Scientist: The target is glyoxylate/hydroxypyruvate reductase B from Pseudomonadota: MKPEILVLAASPSAAVMEQLDRHFHCHHAWRQPQAERAAFIASVAPGVRAVLTTAAIGVDQALLDQLPVLEMIAINGIGLDAIPLDLTRARRLAVSNTPGVLTDDVADHALTLLLAAARRLPALDRYVRAGCWEDGKPLQPTRALRGKTCGIFGFGRIGQAVAARAAAFGMRTQYFQPRAIEDVATPRAASLLDLAQASDYLVVCAPGTPATRHAINAEVMAALGADGTLVNISRGALVDEAALVAALRDGALGMAALDVFADEPRVPAALRERDNAILTPHVGSLTVETRHAMGQLVVDNLLAHFAGNPLLTPVN

The starting design is a 65-residue minibinder: SLTPAEQAFFEEMEAFYKREFPFFRKDFAKRRAKDPGGDESYSEDLVQFQEFAQDYFERQWEKFR

This is the structural model for those sequences.
């Protein structure tokens, strides 16, 4: 008899969805119109033994109260803020998440933005498509990466993966974060400002916290300088966005390449209109491979639980 | 020009979007306001909404064909 699973979000991987349906009796609440979801959940709730959710959707107390035989919550994602861990612990629920899966794709995207900025890829693509090349419009050389310094703000898994990639392009690497990382060859700058002064490219990999809010301010941008490039793949709140607009307009900062913004999905017109700003819509981890790998880890944790085995990636 | 079946399908798709997309935008904005520095990605949420919409449209298309 297949365990009953309440599924709160679609898996974008067909292979993962097929595995779920093969091993479990899935109640796909995400398929219901929003107005009908509460009634649908209530109708299946008595038999639900596990919930598959995302970090964004989570599980609140009201849902937990409806699920008398719940054994497990499988989270597609890392964040736990939408999961009431005190309550899950009190009920002795198994909880899994998907740590470490997205590191390489986010680091790849940081390099995508860095390379696109260095070689002015979006502008040159527009130049060709507009017929400017055929018409003989002016064309300026870009700058090579070799010998340039890639400064990394935040040196966790993603920051270290960025450093390795930058080094492969012949760049020098340096990092800053408040706590030094032991046993790494990459030198640590004394401060964020010193890091920016020493760098041609500043890649923001630090977490978004109250302590890091607007850490990338006008002074840091000016220190990075008129020939410098800011790359942000972490959180929009780390950058003072009004100061960024001014710095790009006034030439205090040469270029920005951004995957994240202060008020997503809204992006200021002043940024969208800049030739020295490269913009992607928060897609650093949005690959078919990462989505599959996260979904597969969710399935593997569910299978482990119902086989009586330890979770692969337990939260508690 | 569209056949009557195609017209009915597009009208239902538009009605679905007008009915459901506001919930998506409102829910995202509410969660973002609670945790402005959090991990939530509008694009990941948009893809989730697109999967919901695509599933609905495929089921509706079978009705209109």
């Amino acid at each position: 008899m297949k365990p009953e699973i309440l599924v709160l979000a679609a898996s974008p991987s067909a292979a993962v969805m097929e595995q779920l349906d093969r091993h479990f009796h899935c109640h796909h609440a995400w398929r219901q119109p929003q107005a009908e979801r509460a009634a649908f959940i209530a109708s299946v709730a008595p038999g639900v033994r596990a919930v598959l959710t995302t970090a964004a959707i989570g599980v609140d107390q009201a849902l937990l109260d409806q699920l008398p035989v719940l054994e497990m919550i499988a989270i597609n994602g890392i964040g736990l803020d939408a999961i009431p861990l005190d309550l899950t612990r009190a009920r002795r629920l198994a909880v899994s998440n998907t740590p470490g899966v997205l590191t390489d794709d986010v680091a790849d995207h940081a390099l995508t933005l860095l390379l696109a900025a260095a070689r002015r890829l979006p502008a040159l693509d527009r130049y060709v498509r507009a017929g400017c090349w055929e018409d003989g419009k002016p064309l300026q050389p870009t700058r090579a990466l070799r010998g340039k310094t890639c400064g990394i703000f935040g040196f966790g898994r993603i920051g270290q993966a960025v450093a390795a990639r930058a080094a492969a392009f012949g760049m020098r690497t340096q990092y800053f974060q408040p706590r030094a990382i032991e046993d790494v060859a990459t030198p640590r700058a004394a401060s964020l400002l010193d890091l920016a002064q020493a760098s041609d490219y500043l890649v923001v990999c630090a977490p978004g916290t109250p302590a890091t809010r607007h850490a990338i301010n006008a002074e840091v941008m000016a220190a990075l300088g008129a020939d410098g490039t800011l790359v942000n793949i972490s959180r929009g709140a780390l950058v003072d966005e009004a100061a960024l607009v001014a710095a790009l307009r006034d030439g205090a900062l040469g270029m920005a390449a951004l995957d994240v913004f202060a008020d997503e999905p809204r992006v200021p017109a002043a940024l969208r209109e800049r030739d020295n700003a490269i913009l992607t819509p928060h897609v650093g981890s949005l690959t078919v491979e990462t989505r599959h790998a996260m979904g597969q880890l969710v399935v593997d944790n569910l299978l482990a639980h119902f086989a009586g085995n330890p979770l692969l990636t337990p939260v508690n | 020009s569209l056949t009557p079946a195609e017209q009915a399908f597009f009208e239902e798709m538009e009605a679905f979007y007008k009915r459901e997309f506001p919930f998506f935008r409102k829910d995202f904005a509410k969660r973002r306001a609670k945790d402005p520095g959090g991990d939530e990605s509008y694009s990941e949420d948009l893809v989730q909404f697109q999967e919901f919409a695509q599933d609905y449209f495929e089921r509706q298309w079978e009705k209109f064909r």

How does it sit?

Colleague: Its first helix touches target Pro33 and Gln34, its loop reaches target Arg235 and His282, and its second helix runs from target Pro265 past Leu286 to Trp30 and Arg31. These structures and all binding outcomes are computed, so they are plausible guesses rather than measurements.

Scientist: The first mutant combines p.Gly38Asp, p.Ser41Asp and p.Ser43Ala. Binder Gly38, Ser41 and Ser43 hydrogen-bond to target Arg235, His282 and Pro281, respectively. Gain or loss?

Colleague: A large predicted loss, with no reliable placement of the binder. Disrupted hydrogen bonds or added negative charge could be responsible, but no substitution can be singled out.

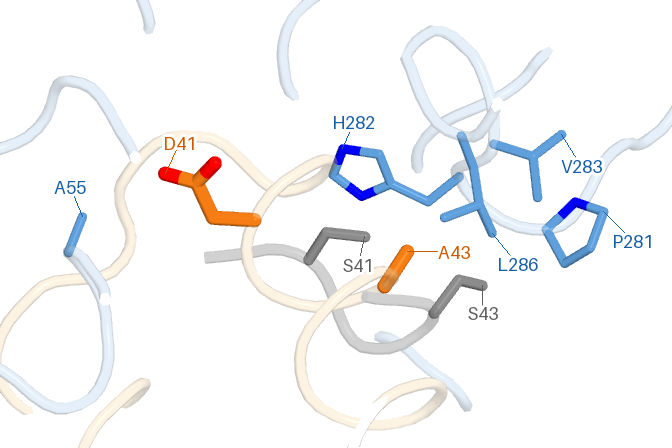
Binder p.Ser43Ala and p.Ser41Asp overlaid on the earlier pose near target Pro281 and His282, with old side chains gray, new ones orange and target residues blue. These views use one predicted model apiece and draw its polar contacts as dashes; the text follows the consensus of the predictions, so the two can differ.

Scientist: What is the expected outcome of p.Asp27Glu with p.Asp55Tyr? Binder Asp27 has no steady contact, while Asp55 touches target Trp30 and salt-bridges target Arg31.

Colleague: Probably greatly diminished binding. The pose becomes uncertain. Tyrosine cannot keep that salt bridge, a plausible cause, though the substitutions aren't separated.

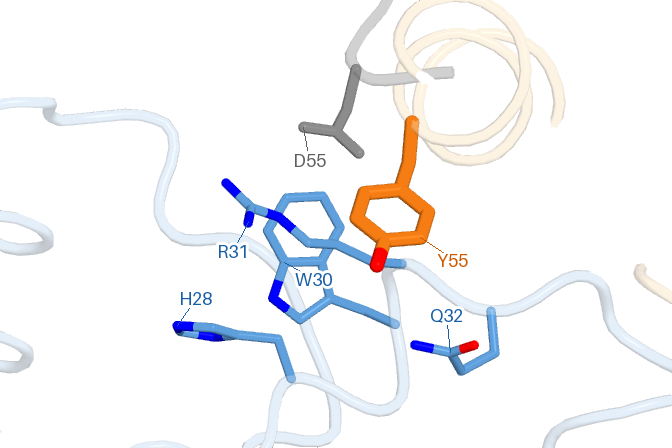
Binder p.Asp55Tyr overlaid on the earlier pose near target Trp30 and Arg31.

Scientist: Binder Asp35 lies near the like-charged target Asp81. Should I expect p.Asp35Ser to leave binding intact, or change it?

Colleague: Leave it intact, by prediction. Serine hydrogen-bonds to Asp81, which looks more comfortable but apparently adds little. The starting design stays.

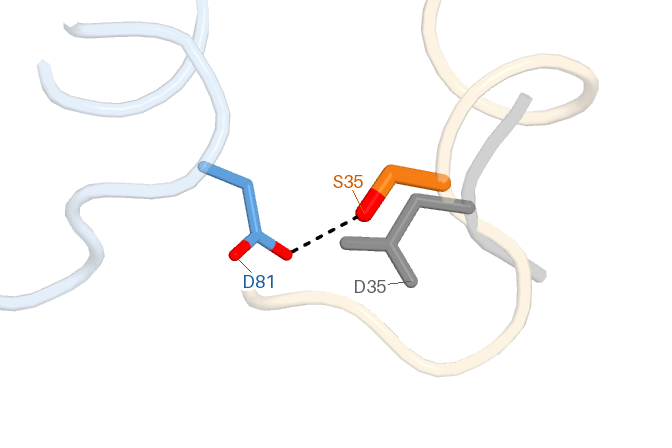
Binder p.Asp35Ser beside target Asp81.

Scientist: Binder Val47 rests against target Leu286. With p.Val47Ile, which direction would binding move?

Colleague: Probably nowhere. Isoleucine keeps that hydrophobic contact, and its extra carbon seems to offer nothing more. It isn't kept.

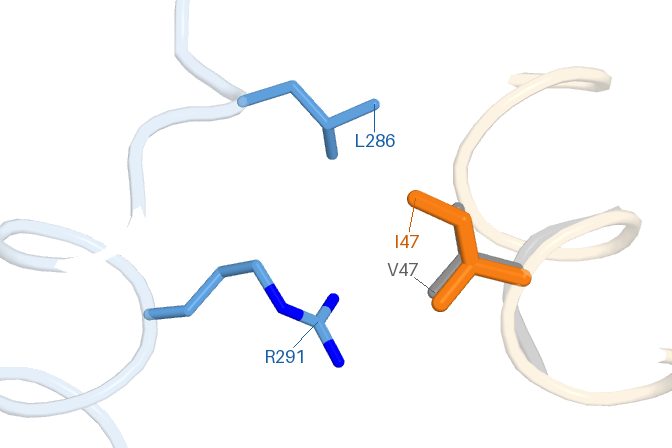
Binder p.Val47Ile near target Leu286 and Arg291.

Scientist: Would p.Val47Tyr with p.Gln48Phe be a gain or a loss? Besides that Leu286 contact, binder Gln48 hydrogen-bonds to the backbone of target Ala10.

Colleague: A predicted loss, and the binder's position becomes doubtful. The rings may crowd the interface, and phenylalanine cannot make glutamine's hydrogen bond.

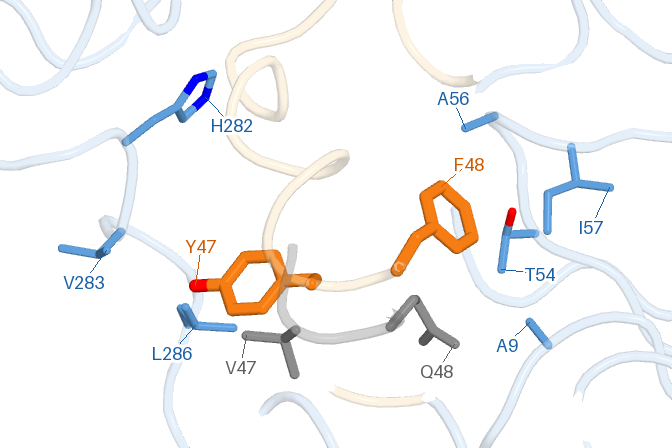
Binder p.Gln48Phe and p.Val47Tyr overlaid on the earlier pose near target Ala9, His282 and Leu286.

Scientist: What do you expect from p.Gly37Asn with p.Asp55Arg? Binder Gly37 grazes target Gly208 and Arg235, and Asp55 still pairs with target Arg31.

Colleague: Probably diminished binding, without a dependable pose. Arginine would put a positive charge beside target Arg31. Both mutants lacking Asp55 suffer, suggesting its charge matters, though each carries another substitution.

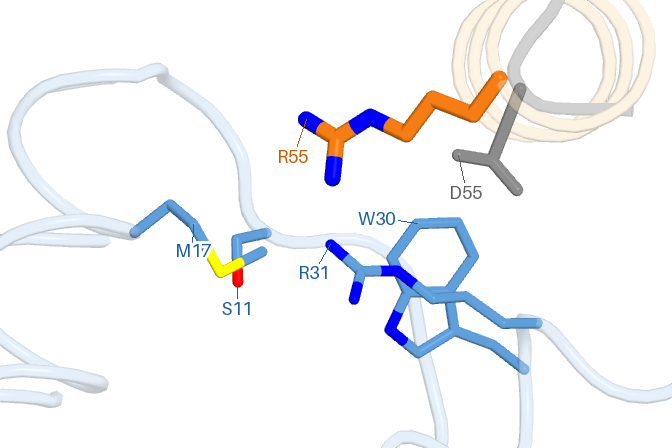
Binder p.Asp55Arg near target Trp30 and Arg31.

Scientist: Take p.Gly37Tyr, at that same lightly touching position, with p.Glu40Ile, where the binder's glutamate contacts target Ala56. Is binding left intact, or changed?

Colleague: Changed for the better, in the prediction, making this the best design so far. Binder Tyr37 lies against target Gly208, Thr209, Pro210 and Ala237, while Ile40 keeps the Ala56 contact. Binder Glu51 gains a salt bridge to target Arg291, although Gly38 loses its hydrogen bond. The ring may cover unused surface, and isoleucine may suit a nonpolar neighbor, but they share the credit.

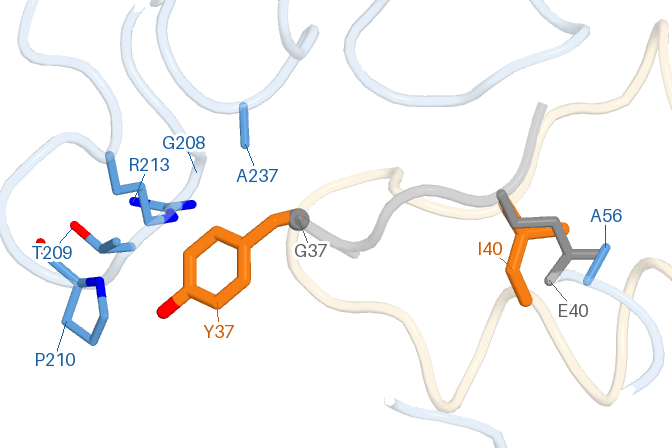
Binder p.Gly37Tyr and p.Glu40Ile with target Ala56, Gly208, Thr209, Pro210 and Ala237.

Scientist: Binder Tyr42 leans on target Pro265. If the best design so far acquires p.Tyr42Phe, where does binding go?

Colleague: It most likely stays flat, so tyrosine remains. Phenylalanine meets Pro265 too, suggesting the hydroxyl is dispensable.

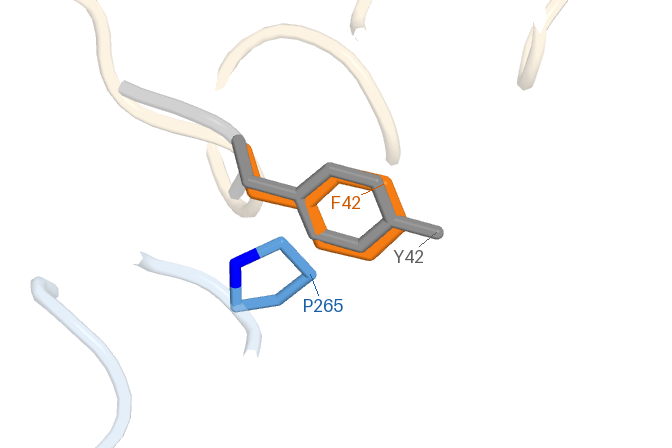
Binder p.Tyr42Phe beside target Pro265.

Scientist: Binder Glu51 touches target Ala10 and has that salt bridge to Arg291. Is p.Glu51Arg a gain or a loss?

Colleague: Neither one is predicted, and glutamate stays. Arginine gives up those contacts and lies against target Trp30. Either the trade is even, or the salt bridge contributes little.

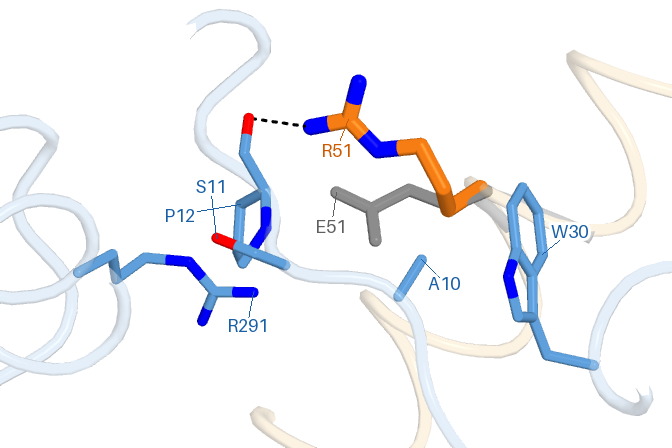
Binder p.Glu51Arg near target Ala10, Trp30 and Arg291.

Scientist: And the expected outcome of p.Glu51Ile, replacing the same glutamate?

Colleague: Probably improved binding, and it becomes the best design so far. Isoleucine nestles against target Ala10, Pro12 and Trp30, while binder Glu44 takes over the salt bridge to Arg291. This nonpolar patch seems to prefer a compact hydrophobic side chain to either charge.

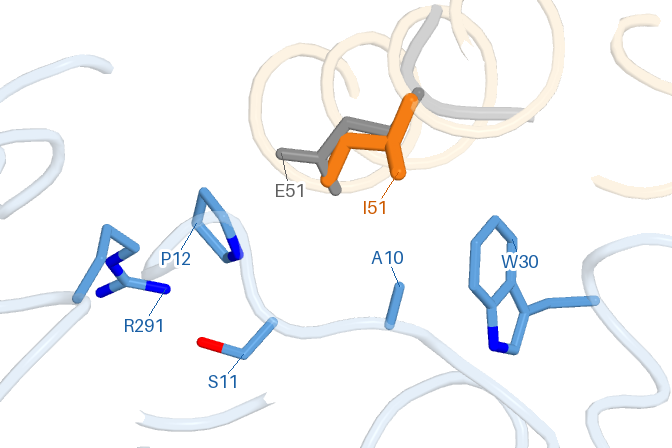
Binder p.Glu51Ile near target Ala10, Pro12, Trp30 and Arg291.

Scientist: Next come p.Phe23Ala, p.Asp35Ser and p.Asp45Ala. Binder Phe23 touches target Gln34, Asp35 now has no steady partner, and Asp45 brushes target Ala56. Should binding hold or change?

Colleague: It is predicted to change for the better, and all three carry forward. Binder Ala23 still touches Gln34, Ser35 hydrogen-bonds to target Asp81, and Ala45 has no lasting contact. The binder's own Arg31 now bonds to target Ile57's backbone, while binder Arg32 and Tyr37 reach target Glu264 and Arg213, respectively. The binder may be settling differently. Serine alone was neutral earlier, so the credit remains unassigned.

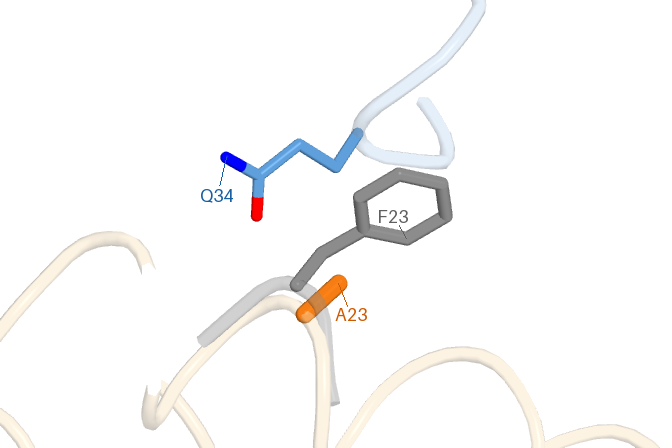
Binder p.Phe23Ala beside target Gln34.

Scientist: Suppose we add p.Arg31Tyr and p.Asp39Thr. Binder Arg31 holds target Ile57, and Asp39 touches target Gly79 and salt-bridges Arg235. Which way does binding move?

Colleague: Downward, most likely, so neither is kept. Binder Tyr31 contacts target Ala56, and Thr39 bonds to Gly79's backbone. These and other new contacts apparently don't make up for losing the salt bridge and the hydrogen bonds to target Ile57, Phe261 and Ser285.

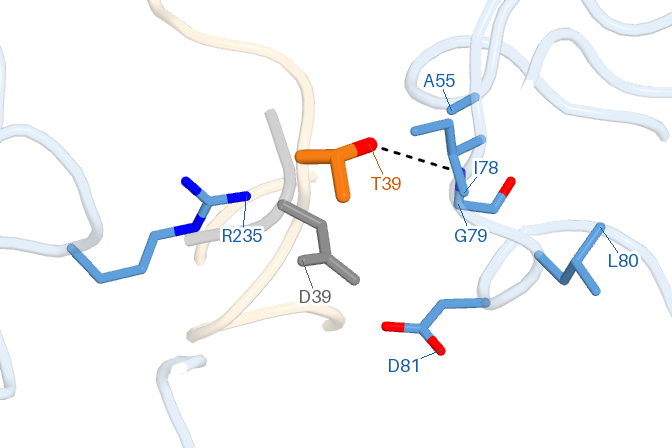
Binder p.Asp39Thr near target Gly79, Asp81 and Arg235.

Scientist: Neither binder Pro22 nor Lys63 steadily touches the target. Would p.Pro22Ala with p.Lys63Ala be a gain or a loss?

Colleague: A predicted gain, giving a new best design so far. The alanines have no steady contacts either, so direct contact doesn't explain it. Elsewhere, binder Phe16, Arg31 and Ser43 gain contacts with target Pro33, Ala56 and His282, respectively. Replacing proline may regularize the first helix, but that effect isn't isolated.

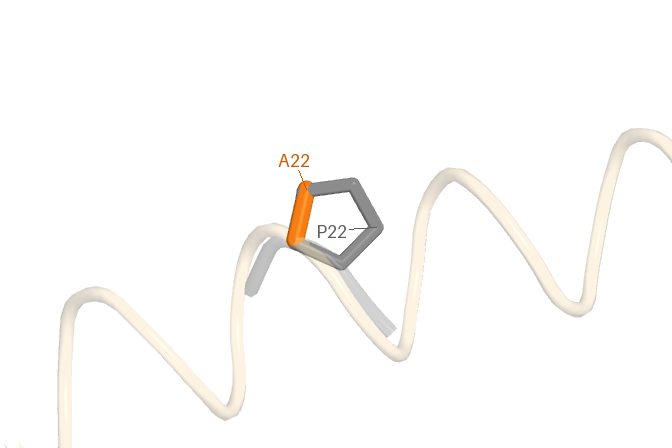
Binder p.Pro22Ala, with no target residue close enough to draw.

Scientist: What is expected of p.Glu20Gln, p.Tyr42Arg and p.Glu44Phe together? Binder Glu20 meets target Pro33 and Gln34, Tyr42 meets Pro265, and Glu44 hydrogen-bonds to target Ser285 and salt-bridges Arg291.

Colleague: Probably diminished binding, so they are dropped. Binder Gln20 and Arg42 keep their partners. Phe44 touches Arg291 but loses the salt bridge and hydrogen bond, a likely cause, though the other substitutions may contribute.

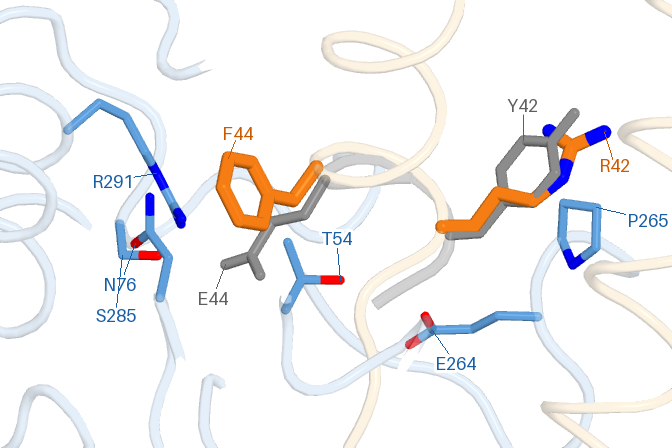
Binder p.Glu44Phe and p.Tyr42Arg near target Pro265, Ser285 and Arg291.

Scientist: Which design comes out best overall?

Colleague: The one carrying p.Pro22Ala, p.Phe23Ala, p.Asp35Ser, p.Gly37Tyr, p.Glu40Ile, p.Asp45Ala, p.Glu51Ile and p.Lys63Ala. It is predicted to bind far better than the start, with a confidently modelled interface: SLTPAEQAFFEEMEAFYKREFAAFRKDFAKRRAKSPYGDISYSEALVQFQIFAQDYFERQWEAFR

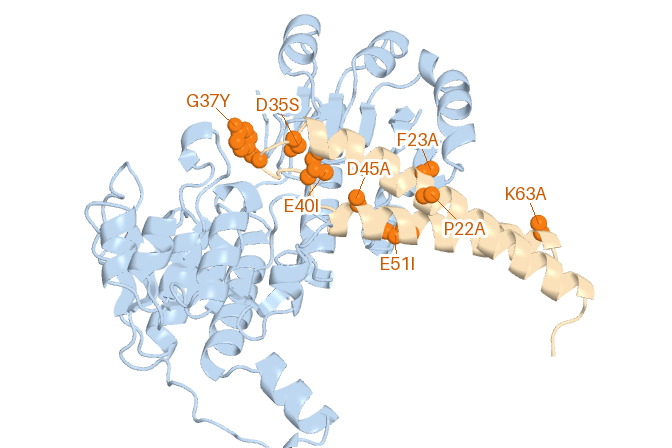
The final complex, with the target pale blue, the binder pale orange and side chains that differ from the start as orange spheres.

Scientist: So what does this target want from a binder?

Colleague: The predictions favor nonpolar contacts framed by polar anchors. The clearest preference is isoleucine at binder position 51, against target Pro12 and Trp30. They also favor Tyr37 over target Pro210 together with Ile40 beside target Ala56, and accept either tyrosine or phenylalanine at 42 and valine or isoleucine at 47. Binder Phe52 stays against target Arg31, Gln32 and Pro33 throughout the improvements, untested by substitution.

The likely anchors are binder Asp39, Glu44 and Asp55, paired with target Arg235, Arg291 and Arg31, respectively, plus hydrogen bonds from binder Arg31, Gly38, Ser43 and Gln48. On the evidence of combined mutants, the predictions disfavor removing those anchors, adding aspartates at 38 and 41, or placing aromatic rings at 47 and 48.